Nanobody variants against a Bacteroidota TonB C-terminal domain-containing protein

The starting design is a 122-residue nanobody that sits across a strand and a helix of its target, a TonB C-terminal domain-containing protein from Bacteroidota. All structures and binding outcomes here are computed predictions, not measurements.

Target: MNIKNFTKVFLIFSIMLVSFNSFSQKKQILTEEEQVQEEVGKEIETAFKSEAFLKKMSKKFPTIKGYVVTDISVVQNGKIATFFKVDSDIKDNDFFEFLSDYLLNYKFNFKLPKQQKYKIRQTIEI

Starting design: QVQLQESGGGLVQAGGSLRLSCAASGTTFSFLEMGWYRQAPGKERELVASISIIGNTNYADSVKGRFTISRDNAKNTVYLQMNSLKPEDTAVYYCAVGNSVSPGGGGEYDYWGQGTQVTVSS

Structure prediction before any mutation:
């Protein structure tokens, strides 16, 4: 095997290792409700302050401002099983369609113990 | 207070069609789930169709292909188009709305209408 072929094999193998390591990173399992409450609050605040979210809001809903009080049911795989609208001063149905879709497709960067589910109250500022 | 007003019920011959409407009024709001239930004499109330704010629908097997649920979010109104009606569809039809949504649909319902009679004659 000449040195150029060996270098190509090494580079391909190195790329695979980096990709494999990224996908094998294990999420933390949160076992206490207070930990879940804190992490949900942090991730939701970060998501709703992200450049991607704010850009989408400015394009689709440039005049929407207000609050949403929600209960979020978080399940074992870090997904939201149910979104509850507890209270809001926002009345735009297109916005709530967007918000519901956004939250039901959101995946938290943690997991829960098997069979565990938490209903976490959040106030989202828009 | 939220109030639900059904309309469009009545008497129709088998094979006919009806369109039910239900408008929500009272306070300003956005409902995440809307649906239609029915109750025939001597039977328990059953889900006919549901639709979420994100457009997910569910139908009872007995009405699939004949009934279509839709919603007008601007008017907070839910509709049930009922085609190819059968005597077995005779029931009081109730609309219901709620403030929860799940990926597969079938959220909880917080408010119910008084019902509208649908009678399908042979």

Numbering is sequential along each chain. The binder's CDR3 follows the target strand from A81 to K85, pairing backbones through binder N99 and V101. CDR2 rests on the target helix around E97, and CDR1 reaches target K85, N93 and F96. Each variant is made from the parent, the best design so far.

I54->S/N56->R/S100->G, placed in the parent, shifts predicted binding unfavorably. In CDR2, S54 hydrogen bonds to target E97 but gives up isoleucine's packing against target S100 and D101, while R56 forms salt bridges with E97 and D101. In CDR3, G100 largely lets go of target F84. Hydrogen bonds to target N93 also disappear, so the losses may outweigh the new charge pairing.

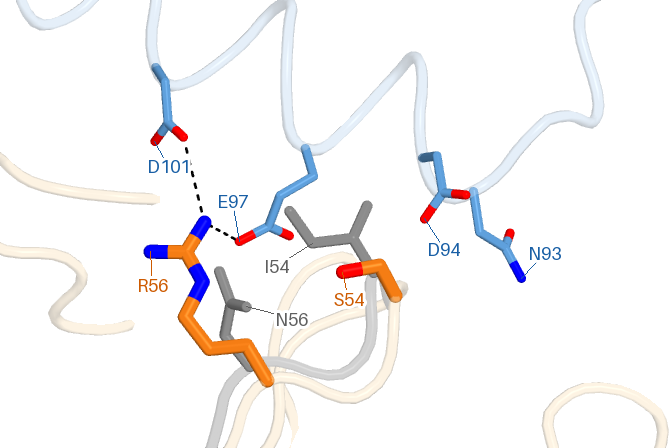
I54->S/N56->R near target E97 and D101, with the old binder laid onto the new pose, old side chains gray, new ones orange and target residues blue. The close-ups each come from a single predicted structure, whose polar contacts are dashed; the discussion ignores those that don't recur across predictions.

If I54->S/S100->G/P103->Y is applied, predicted binding stays about flat. S54 and G100 behave as before. In CDR3, Y103 keeps proline's contacts with target A81 and L104, reaches K79 and pairs with the A81 backbone, plausibly using the amide hydrogen that proline lacks. Binder I53 shifts from target F96 and E97 to N93. Gains and losses may cancel, and the parent stays.

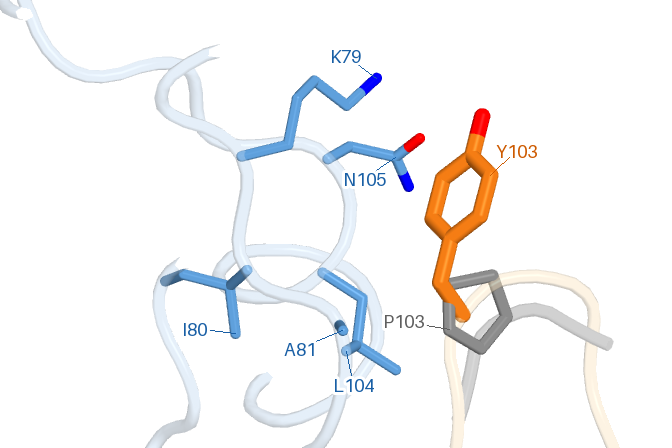
P103->Y beside target K79, A81 and L104.

S30->T/N56->R puts modelled binding far below the parent's. In CDR1, S30 had hydrogen bonded to target K85, K91 and N93, while binder N56 had no steady contact. The variant cannot be placed reliably, so contacts do not show whether the added methyl, the long arginine or both are responsible.

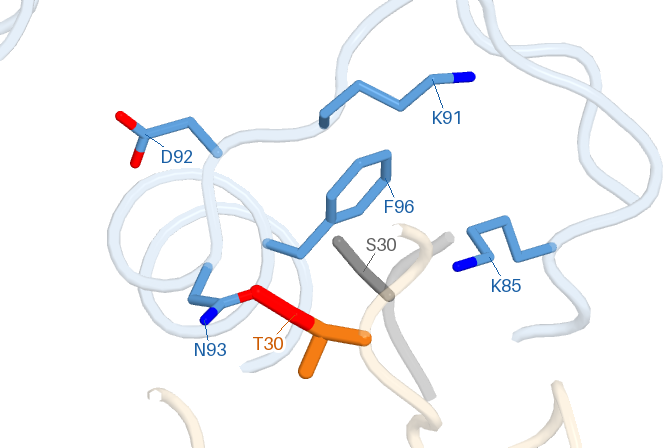
S30->T among target K85, K91, N93 and F96.

Where L32->M/P103->Y is made, predicted affinity falls steeply, with no dependable pose. The branched L32 of CDR1 had rested against target F83 and K85, and methionine is longer and more flexible. Y103 was tolerated in other company, so the trouble may lie with M32 or this combination.

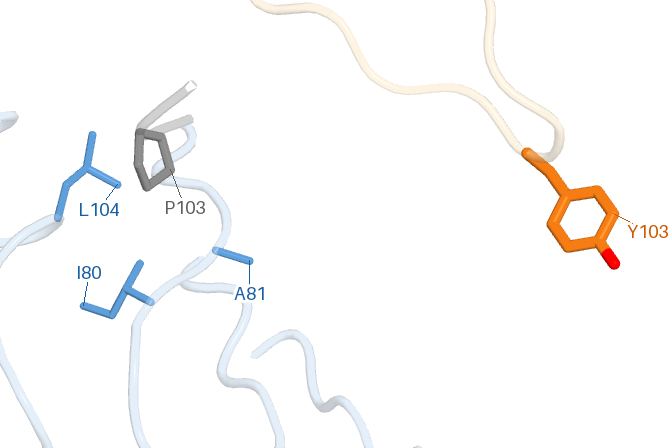
P103->Y near target I80, A81 and L104, with the variant laid onto the parent's pose.

Placing S30->T/L32->M/P103->Y in the parent shifts computed binding sharply for the worse. Adding threonine to the previous pair does not restore a reliable fit against the target strand, and there are no trustworthy new contacts to explain why.

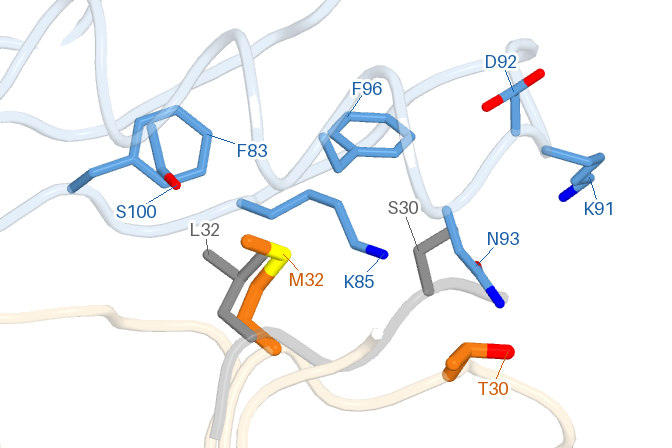
S30->T/L32->M near target F83, K85, N93 and F96.

If G105->T is applied, binding is predicted to drop a long way, and the pose becomes uncertain. This CDR3 glycine has no steady target contact to lose. It may permit a turn in the loop that a branched threonine resists.

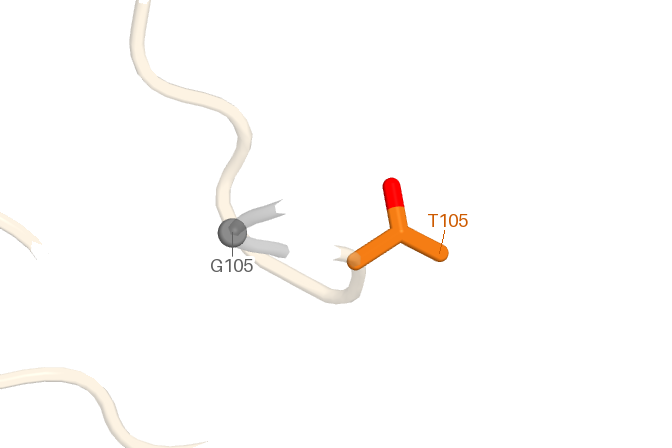
G105->T laid onto the parent's pose, with no target residue close enough to draw.

With S30->T/L32->M/I54->S, predicted binding is up, and this variant becomes the parent. T30 keeps only its backbone hydrogen bond to target K85, while M32 adds F96 to the F83 and K85 contacts. S54 touches target D94 and hydrogen bonds to E97, as binder S52 and N56 now do too. The smaller residue may let CDR2 gather polar groups around that carboxylate. No swap can be credited alone, and since all three appeared in poorer variants, context seems to matter.

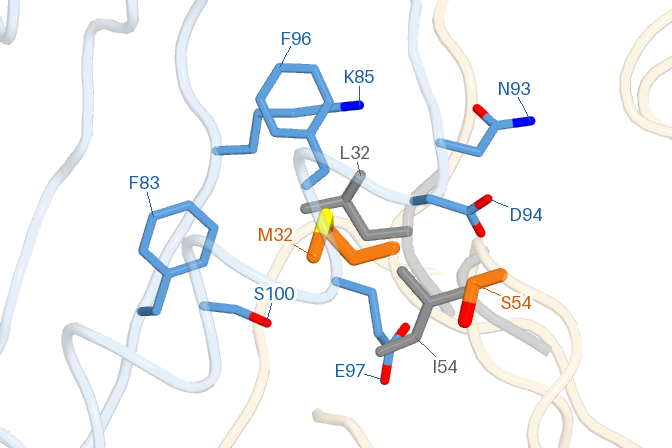
I54->S/L32->M near target F83, F96 and E97, with the old binder laid onto the new pose.

Where V101->Y is made, expected affinity plunges. The CDR3 valine had paired with the backbone of target F83 and tucked against target S100 and L104. Tyrosine yields no credible pose, perhaps because its ring is too large for the space between strand and helix.

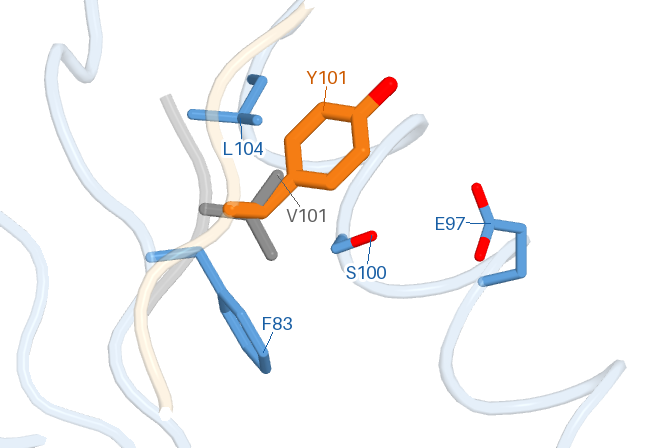
V101->Y near target F83, S100 and L104, with the variant laid onto the parent's pose.

F29->S/P103->Y shifts predicted binding favorably, and both swaps carry forward. In CDR1, S29 only grazes target K85, where phenylalanine had packed. Y103 again adds a contact with target K79 and a backbone hydrogen bond to A81 while keeping L104. Longer strand pairing is a plausible reason, though the effect of S29 is not separated from it.

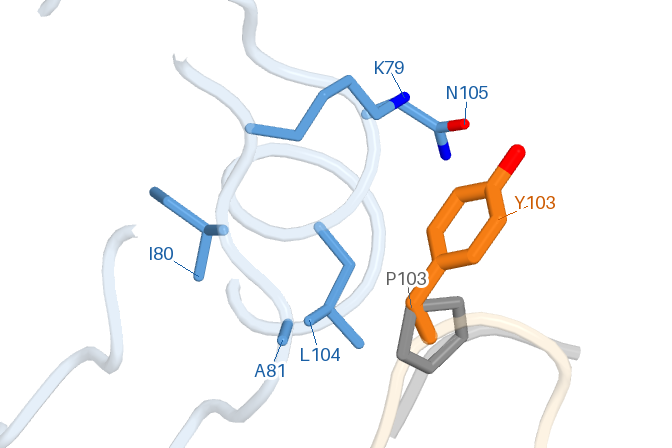
P103->Y alongside target K79, I80, A81 and L104.

If T30->N is applied, modelled binding holds roughly level, and the parent keeps threonine. Asparagine retains the backbone hydrogen bond to target K85 and adds a hydrogen bond and packing with N93. The new polar contact may only repay the cost of displacing water.

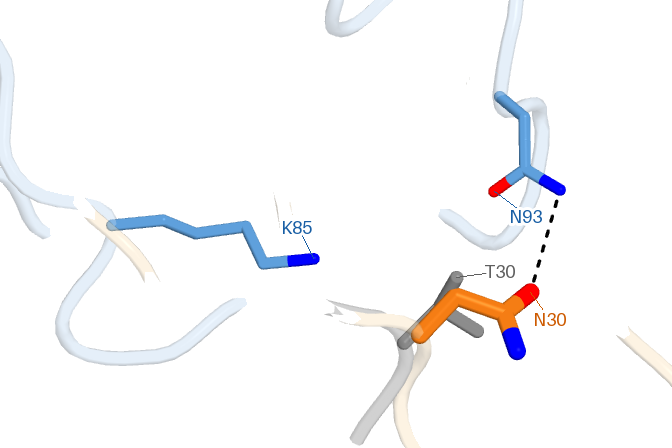
T30->N beside target K85 and N93.

I53->F sends predicted binding far down against the parent. The CDR2 isoleucine had nestled among N93, F96 and E97 on the target helix. Phenylalanine is also hydrophobic but leaves no reliable pose, suggesting that size and shape matter here.

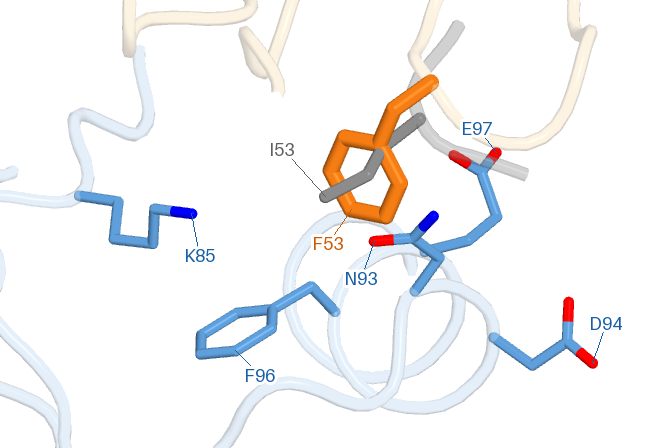
I53->F near target N93, F96 and E97.

Where Y103->L is made, computed affinity is about preserved, and the parent is unchanged. Leucine loses target K79 but keeps the A81 backbone pairing and the packing against A81 and L104. Those shared features appear to matter more than the aromatic ring.

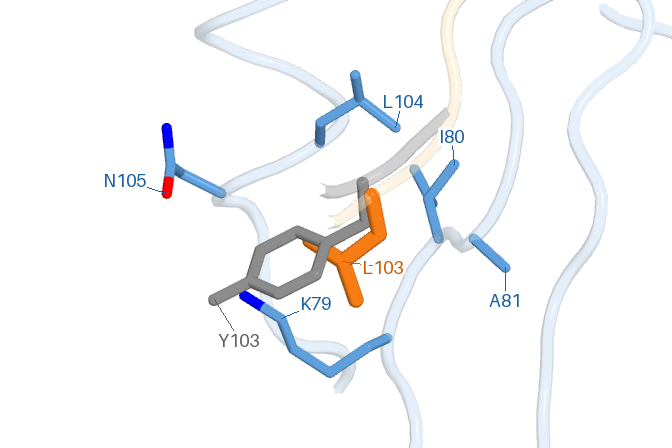
Y103->L beside target K79, A81 and L104.

S54->R/N99->R/D110->L, placed in the parent, makes predicted binding much weaker. S54 had hydrogen bonded to target E97, N99 had lain against F84 and K85, and D110 of CDR3 had only brushed F84. Arginines could crowd E97 or repel K85, but without a settled pose the cause is unresolved.

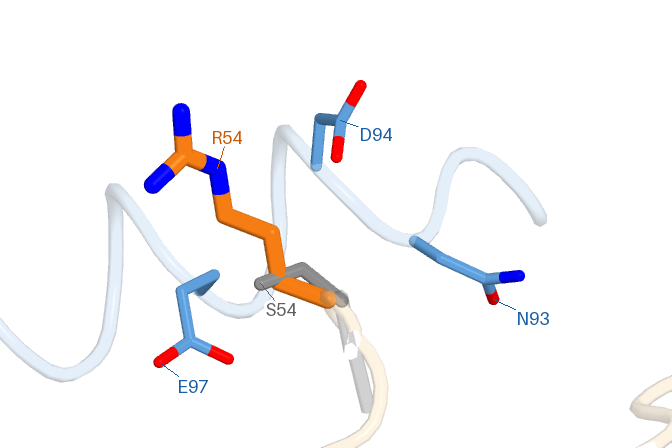
S54->R near target N93, D94 and E97, with the variant laid onto the parent's pose.

If S52->A is applied, expected binding falls heavily. Removing this CDR2 hydroxyl removes its hydrogen bond to target E97, which also loses packing from binder I53 and the backbone hydrogen bond from S54. The serine seems to hold the surrounding loop against the glutamate.

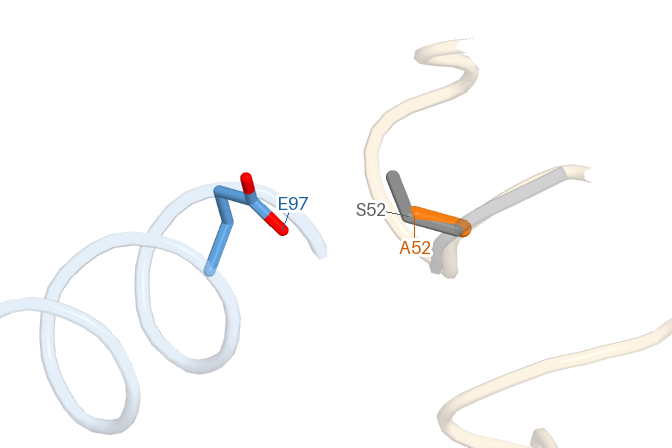
S52->A next to target E97.

With S100->G on the binder, predicted binding is up, and the swap joins the parent. Glycine scarcely meets target F84, where serine had packed, and binder N99 leaves that ring too. Instead, binder E108 settles against target T82 and F84, and S54 touches D94. Glycine may give CDR3 room or flexibility to rearrange, a benefit not apparent in its earlier combinations.

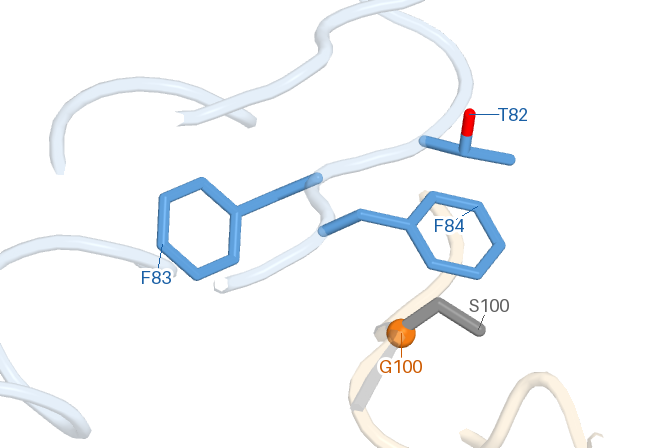
Binder S100->G beside target T82, F83 and F84.

Where S52->H is made, modelled affinity drops steeply. Histidine lies against target E97 without serine's hydrogen bond, while binder I53 loses E97 and S54 loses D94. Both a smaller and a larger replacement fare badly, which points to a need for a compact hydrogen bond donor.

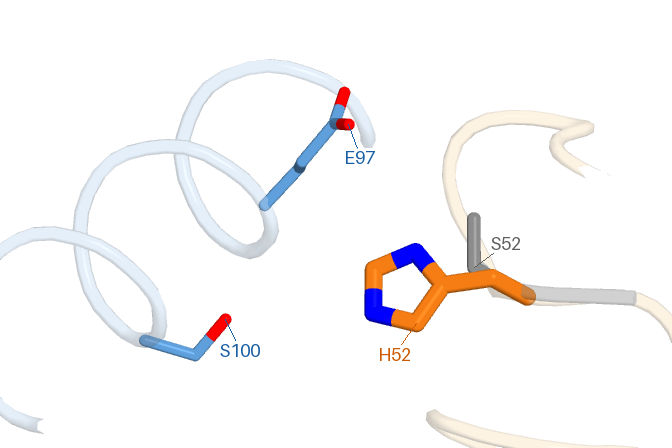
S52->H near target E97 and S100.

T30->A/I53->Y/Y103->V shifts predicted binding strongly downward. The backbone hydrogen bond from binder position 30 moves from target K85 to N93. Y53 gains a backbone hydrogen bond to target E97 but loses F96, and the short V103 keeps the A81 pairing without reaching L104. Lost hydrophobic packing is a likely contributor, although no single swap can be blamed.

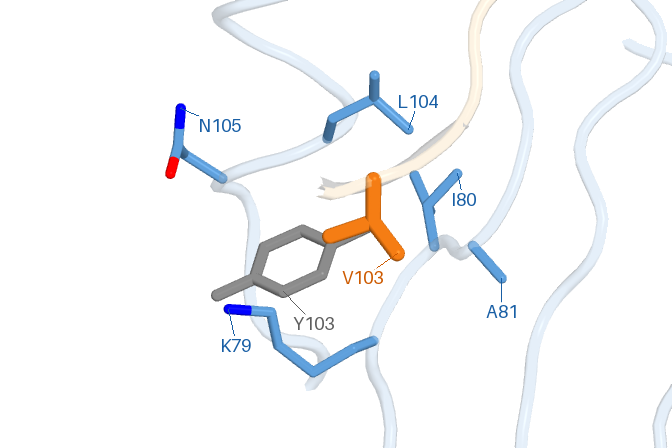
Y103->V near target K79, A81 and L104.

The best design overall carries F29->S/S30->T/L32->M/I54->S/S100->G/P103->Y. It has a confidently modelled interface and is predicted to bind far better than the starting design.

Final design: QVQLQESGGGLVQAGGSLRLSCAASGTTSTFMEMGWYRQAPGKERELVASISISGNTNYADSVKGRFTISRDNAKNTVYLQMNSLKPEDTAVYYCAVGNGVSYGGGGEYDYWGQGTQVTVSS

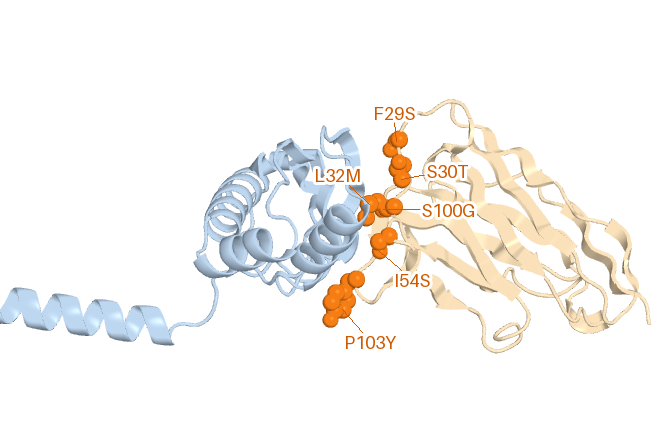
The whole final complex, with the target pale blue, the binder pale orange and side chains that differ from the start as orange spheres.

The predictions favor a binder that pairs with the target strand and surrounds target E97 with small polar groups. Binder N99, V101 and Y103 bond to the backbones of target K85, F83 and A81. Position 101 suits a compact valine, and position 103 suits tyrosine or leucine, which offer a backbone amide hydrogen and reach target L104. Glycine is favored at binder positions 100 and 105, with E108 lying against target T82 and F84. On the helix, binder S52, S54 and N56 hydrogen bond to E97, while the aliphatic I53 and flexible M32 cover F96, though M32 is favored only in designs that also carry S54. Binder position 30 holds target K85 through its backbone and accepts threonine or asparagine.

The predictions disfavor aromatic rings at binder positions 53 and 101, loss of the S52 hydroxyl, and threonine at 105. Arginine in CDR2 also appears only in poorer variants despite the acidic helix opposite, although it is never tested alone.